Designing a minibinder against YehT

The target was the two-component response-regulatory protein YehT from Enterobacteriaceae.

Target sequence: MRQERSKQDVSLLPENQQALKFIPCTGHSRIYLLQMKDVAFVSSRMSGVYVTSHEGKEGFTELTLRTLESRTPLLRCHRQYLVNLAHLQEIRLEDNGQAELILRNGLTVPVSRRYLKSLKEAIGL

Starting minibinder: SEEEEESESELSLLDLLEEEEEDKEFAEKMKQNLLYIKEQLKNMPESEREKMWRKAMKRYKDFFINYFPGSEGGPEKFEKFMKKIQ

A model of the two together, with the target as the first chain:
């Protein structure tokens, strides 16, 4: 099956040597490689950085948000979240300038006001 | 003190007001977490404290820096934060 490259093509990232094609994750009794096309969003918590797949399953990663932001096409939409636009279904706008992302799997990701403009630009608005 | 006002002068007032509240909550949470880490280490044998301190501070620093996009100078902000809460 042939895949089309999206506007999130990692070849446009800064001087990092190689764009990541997968995120190494730890789950129950296994380590697995989550392909970028299957990543829905990433969240940062005190306990670490967690990656949520398009199926809604969550895994721990040793990578930092900084590394993921610089070496993947994931976009910062909140201080503690990166999102994959390929899985974005809807942006729900609120009167206070805040927003929510509704993903194709039904999960939601917060958007803070400071990132809303750049998010709109990324989808062509 | 060592606080600088330079970052606020470079942002629009409206953007700053909205982000300031979220950032304040984060900073307070980080202060509380540091106190918790220090308290837990006091309860450990001295021979284990240095190793556990280094591990805890690495995670603490990484979490703090993850809060800031790469363009916002997270490491520099961490240094300023640590000086302020001493």
């Amino acid at each position: 099956m042939r895949q089309e490259r999206s506007k999130q093509d990692v070849s446009l990232l800064p001087e990092n040597q190689q764009a990541l094609k997968f995120i190494p994750c730890t789950g129950h009794s296994r380590i697995y490689l989550l392909q970028m096309k299957d990543v829905a969003f990433v969240s940062s918590r005190m306990s670490g950085v967690y990656v949520t797949s398009h199926e809604g399953k969550e895994g721990f990663t040793e990578l930092t948000l900084r590394t993921l932001e610089s070496r993947t096409p994931l976009l910062r939409c909140h201080r503690q979240y990166l999102v994959n636009l390929a899985h974005l279904q809807e942006i729900r706008l609120e009167d206070n300038g805040q927003a929510e992302l509704i993903l194709r799997n039904g999960l939601t990701v917060p958007v803070s006001r400071r990132y809303l403009k750049s998010l709109k630009e990324a989808i062509g608005l | 003190s060592e606080e600088e006002e330079e970052s606020e002068s470079e942002l629009s007032l409206l953007d700053l007001l909205e982000e300031e509240e979220e950032d304040k909550e984060f900073a307070e949470k980080m202060k509380q977490n540091l106190l918790y880490i220090k308290e837990q280490l006091k309860n450990m044998p001295e021979s284990e404290r240095e190793k556990m301190w280094r591990k805890a501070m690495k995670r603490y620093k990484d979490f703090f820096i993850n809060y800031f996009p790469g363009s916002e100078g997270g490491p520099e902000k961490f240094e300023k934060f640590m000086k302020k809460i001493q």

All structures here were computed rather than measured, so every effect on binding is a prediction.

Trial 1. E19D/E22Q/N66D was predicted to bind better than the starting design and became the baseline. The binder's N66, in its second helix, had hydrogen-bonded to the target's backbone. D66 kept those bonds and added a salt bridge to the target's R66, a plausible source of the gain. In the first helix, D19 preserved the pairing with target R114, while Q22 gave up a hydrogen bond to target H78.

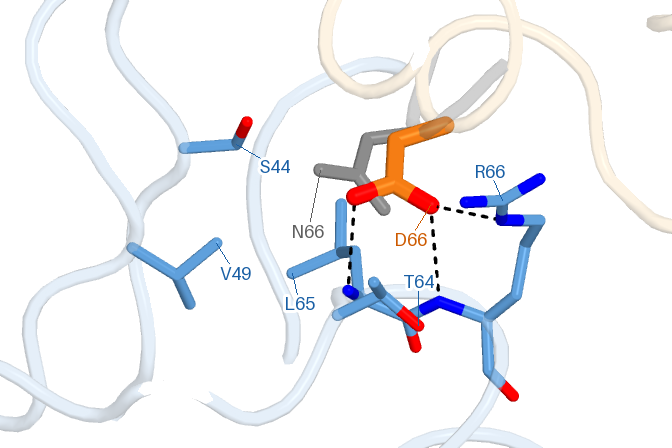
N66D beside target T64, L65 and R66, with the old side chain gray, the new one orange and target residues blue. Throughout, dashed lines are the polar contacts of just the one model drawn; the text counts only contacts that most of the models share.

Trial 2. With E18Q/F63S/D66K, computed binding went down sharply, and no reliable bound structure emerged. K66 put a positive charge where the binder had paired with target R66, and S63 removed a ring that had rested against target S44, R45 and M46. Either could have been costly, whereas the binder's E18 had only grazed the target.

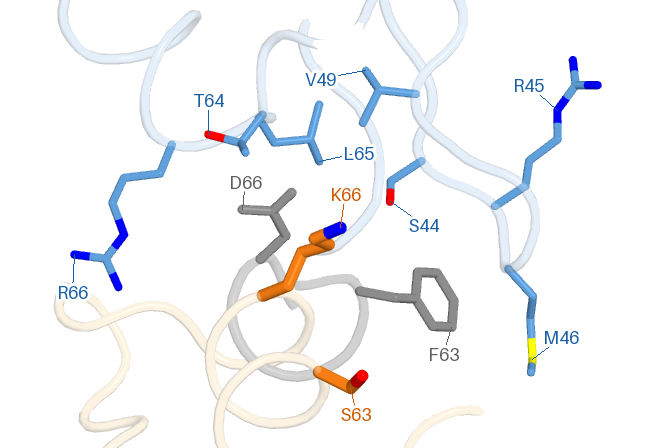
D66K and F63S near target S44, R45, M46 and R66.

Trial 3. I37M/Y67A/E72P was predicted to bind worse. The binder's loop residue E72 had formed salt bridges with target R79 and R114, and proline made no lasting contact, which may explain the decline. A67 still touched target R79 despite lacking the ring, and M37 stayed as marginal as I37.

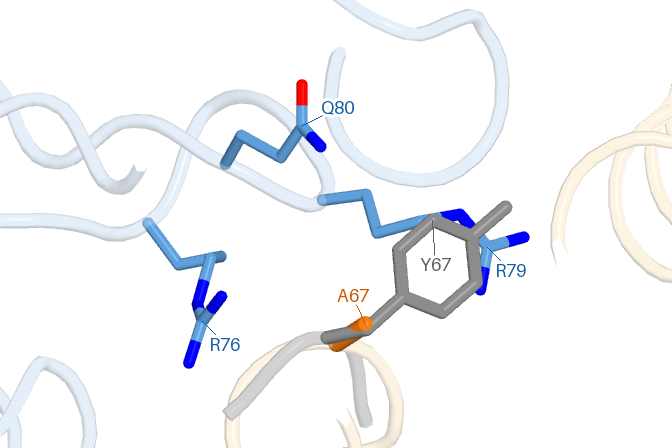
Y67A with target R76, R79 and Q80.

Trial 4. D19A/I65R/F68I was expected to reduce affinity greatly, and the binder could not be placed with confidence. Alanine removed the acid paired with target R114, the new arginine replaced a side chain lying against target R66, and I68 took away a ring next to target R79. A less negative binder probably suited this arginine-rich surface poorly.

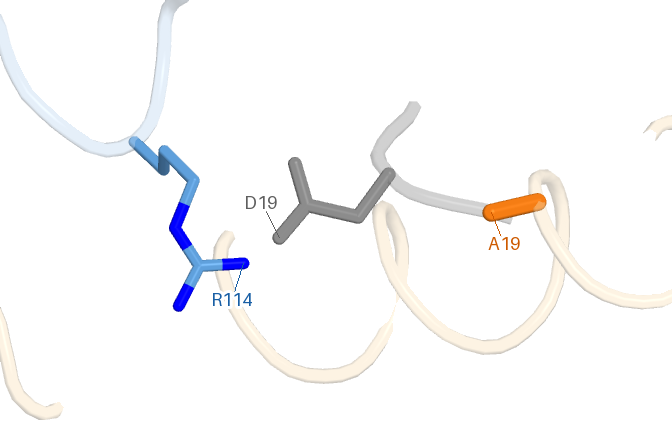
D19A and target R114, overlaid on the baseline pose.

Trial 5. D23E/N33W/R59Y was predicted to destabilize the complex severely, leaving no trustworthy model of it. The binder's R59 had hydrogen-bonded to target S44 and the backbone of R45 and M46, an arrangement tyrosine was unlikely to reproduce. E23 lengthened the acid facing target R79, and W33 added bulk near target M46, so the cause remained ambiguous.

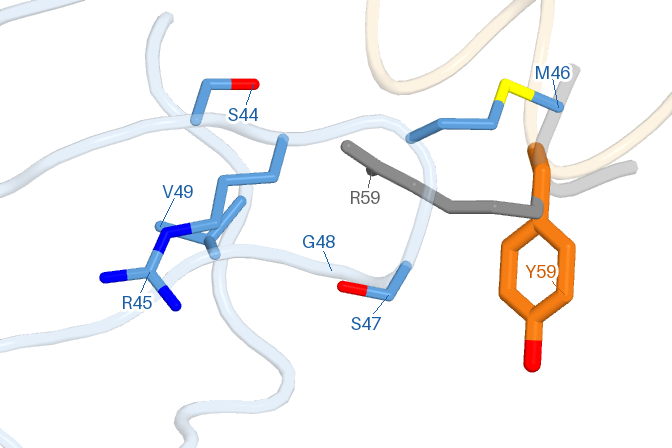
R59Y and target S44 through V49, overlaid on the baseline pose.

Trial 6. Computed binding fell steeply with L14I/D15L/N33W/F63M. Neither I14 nor L15 held on to target R113, with which the binder's D15 had formed a salt bridge. M63 kept contact with target R45 and M46 but not S44. Although W33 settled against target M46, the binder's Y60 lost its contact there, perhaps through crowding.

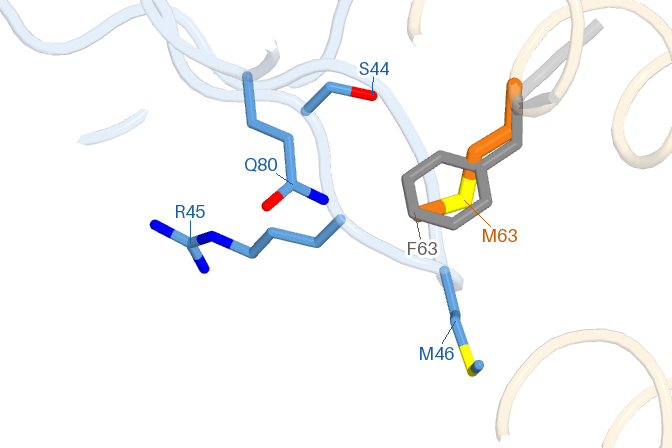
F63M among target S44, R45, M46 and Q80.

Trial 7. D23E/N33R/Y67E was predicted to bind much worse, with no dependable placement on the target. An acid at binder position 67 might seem a good match for target R79, but it removed the ring that had lain against that arginine. R33 also brought charge near the hydrophobic target M46. The effects of these replacements could not be separated.

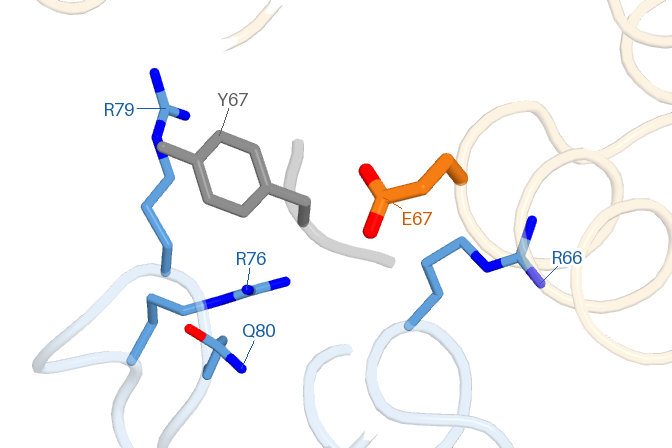
Y67E near target R76, R79 and Q80, overlaid on the baseline pose.

Trial 8. L14N/D23K/Y67F/F68Y was expected to reduce affinity heavily, and its binding mode was unresolved. K23 turned the binder's salt bridge with target R79 into a likely repulsion. The neighboring aromatic replacements only removed and added a hydroxyl, and L14 had been peripheral, so the charge reversal was the most obvious suspect.

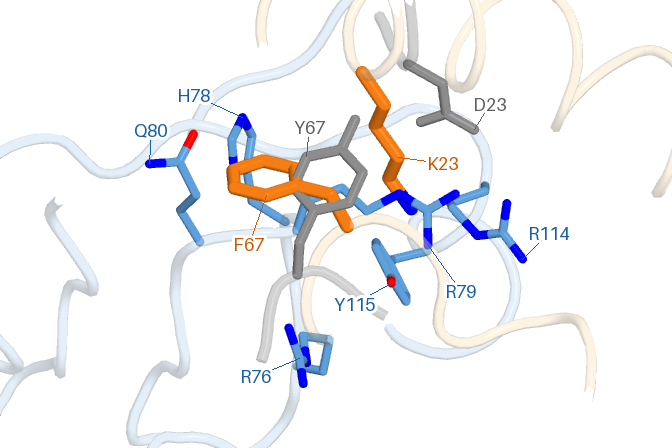
Y67F and D23K near target H78, R79 and R114, overlaid on the baseline pose.

Trial 9. K29E/F63L/G70D was predicted to stabilize the complex and was carried forward as the baseline. The binder's L63 sat against target M46 and G48, whereas phenylalanine had spanned S44 to M46. E29, unlike the lysine before it, reached target M46, as did the binder's F26 and M30. A snugger enclosure of that methionine probably helped. D70 made no persistent contact, though its charge may have suited the basic target surface.

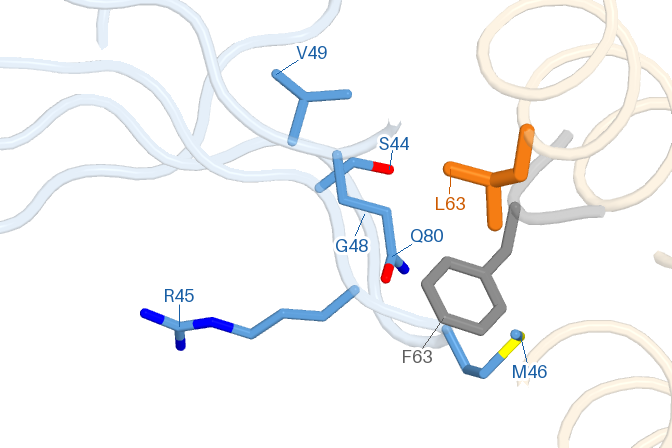
F63L next to target R45, M46 and G48.

Trial 10. For D15M/N33H/Y67M, computed binding went down substantially. The binder shifted, with M15 losing the aspartate's hold on target R113 and H33 leaving target M46. M67 retained the tyrosine's contacts with target R79 and Q80. Salt bridges from binder E18 to target R113 and from binder D62 to target R66 also disappeared, suggesting a disturbance across the interface.

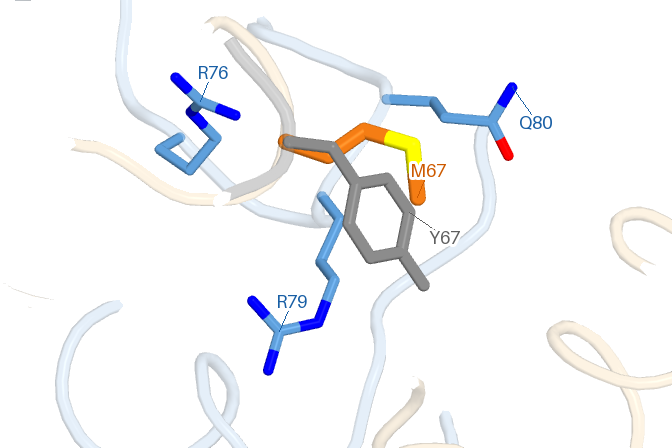
Y67M alongside target R76, R79 and Q80.

Trial 11. E8A/D15M/Y67M was predicted to bind far worse. Binder position 8 was away from the interface before and after. M15 again failed to engage target R113, M67 kept the local contacts, and the binder's D62 separated from target T64 and R66. A large loss thus did not require N33H, but the two methionines had not been tested apart.

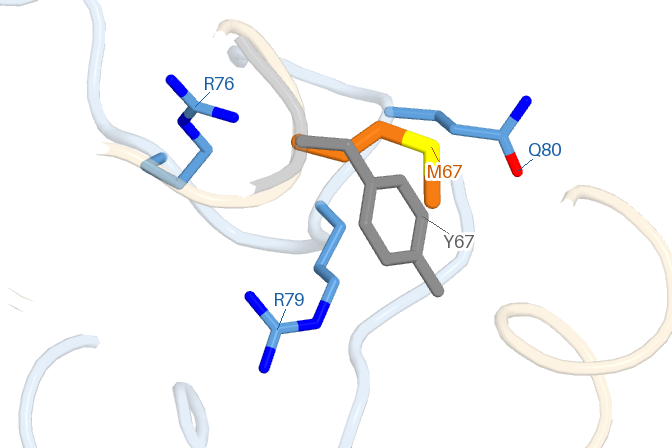
Y67M facing target R79 and Q80.

Trial 12. L13K/Y60Q/I65S left predicted binding about the same, and the baseline stayed. The binder's Q60 traded tyrosine's packing against target M46 for a hydrogen bond to its backbone, S65 drew back from target R66, and K13 remained outside the interface. New hydrogen bonds from binder E18 and Q22 to target R113 and S112 may have offset the loss of binder D15's salt bridge.

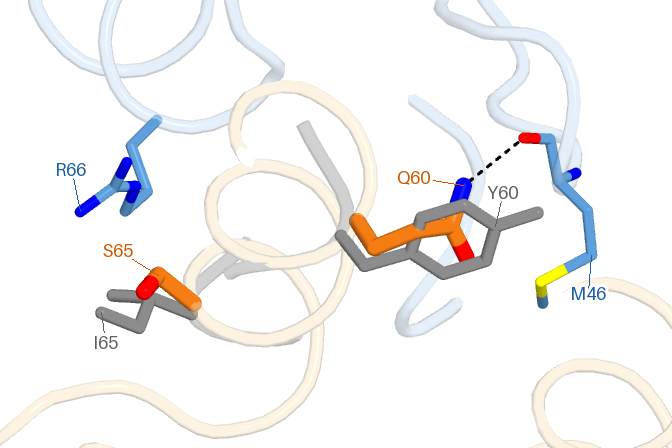
Y60Q and I65S with target M46 and R66.

Trial 13. L14N/F26L/E29L was predicted to destabilize the complex considerably. The binder's L14 had made a backbone hydrogen bond to target R113, which N14 lost. L26 contacted target R79 and Q80 instead of M46, while L29 stayed on M46. Opening the methionine's enclosure may have hurt, as may the loss of the salt bridge between binder D62 and target R66.

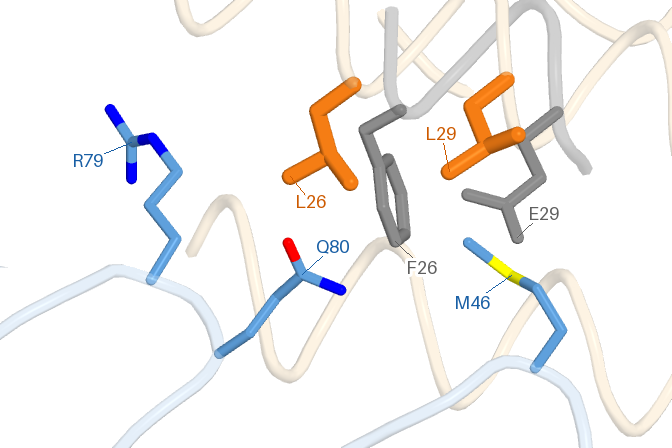
F26L and E29L around target M46, R79 and Q80.

Trial 14. D15M/D23V/N33H/Y60Q was expected to enhance affinity, and it became the baseline. The binder's H33 and Q60 both hydrogen-bonded to the backbone of target M46, where their predecessors had only packed against the residue. M15 gave up a salt bridge but lay along target R113 and R114. V23 lost the pairing with target R79, which the binder's D19 took over. D15M and N33H were therefore tolerable in this combination, casting suspicion on Y67M in trials 10 and 11.

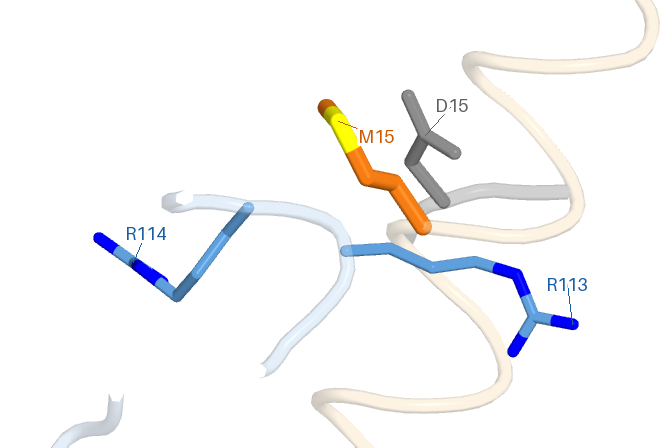
D15M beside target R113 and R114.

Trial 15. Computed binding dropped markedly with E18S/Q22L/M30Y/D66N, and no convincing complex was obtained. S18 and N66 removed the binder's acids paired with target R113 and R66, while Y30 put a bulkier side chain against target M46. The binder's Q22 had contributed little contact. The lost salt bridges offered a likely explanation, though neither was tested alone.

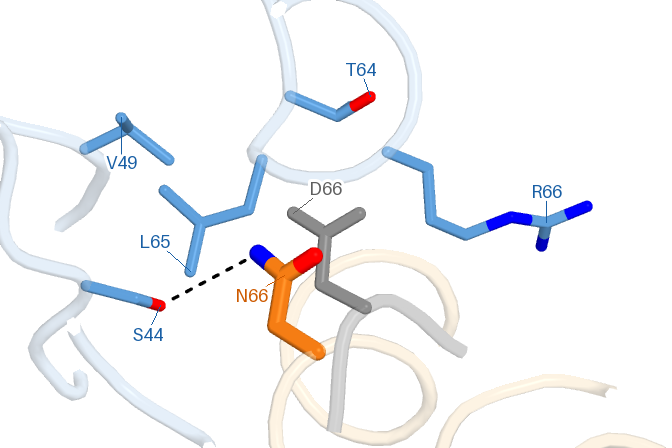
D66N near target T64, L65 and R66.

Trial 16. L17E/I65S/Y67M was predicted to bind worse and was not kept. Binder position 17 stayed clear of the target, S65 loosened contact with target R66, and M67 preserved contacts with target R79 and Q80. As in the other Y67M variants, the binder's D62 lost its salt bridge to target R66. Since I65S had been tolerated in trial 12, Y67M was the likelier cause, although its own contacts did not show why.

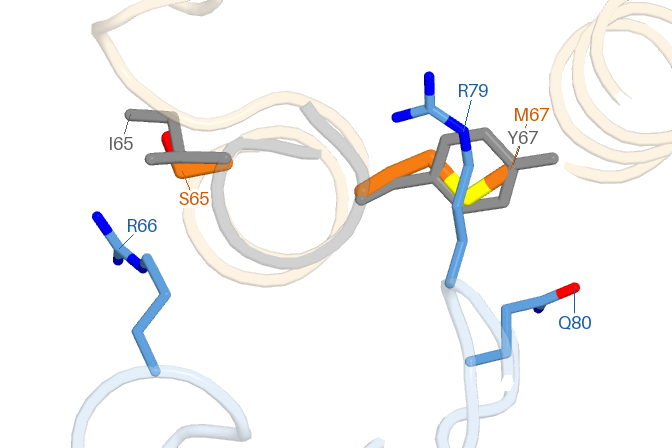
Y67M and I65S with target R66, R79 and Q80.

The best design came from trial 14 and included the replacements from trials 1 and 9. It had a confidently modeled interface and was predicted to bind far better than the starting design.

Final sequence: SEEEEESESELSLLMLLEDEEQVKEFAEEMKQHLLYIKEQLKNMPESEREKMWRKAMKRQKDLFIDYFPDSEGGPEKFEKFMKKIQ

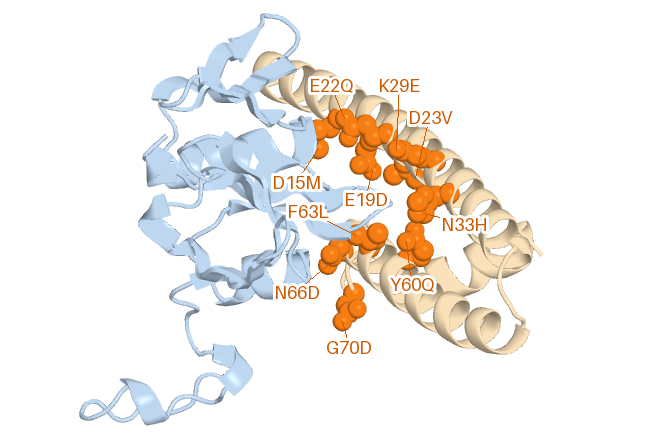
The final complex, with the target pale blue, the binder pale orange and side chains that differ from the start as orange spheres.

The predictions favored a binder that paired acids with the target's arginines: D62 and D66 with R66, E18 with R113, and D19 and E72 with R79 and R114. Binder positions 15 and 23 could give up their acids in the right combination, with methionine at 15 lying along the arginine side chains.

They also favored enclosing the target's M46 with the binder's F26, E29, M30 and compact, hydrophobic L63, while H33 and Q60 hydrogen-bonded to its backbone. Against target R79, the preferred binder residues were the aromatic Y67 and F68, and every variant that replaced Y67 was predicted to bind worse.

The changes to avoid were new positive charges facing the arginines, removal of the acids at binder positions 18, 19, 66 or 72, and bulky additions around target M46. Because replacements always came in groups, these preferences remained inferences about individual positions.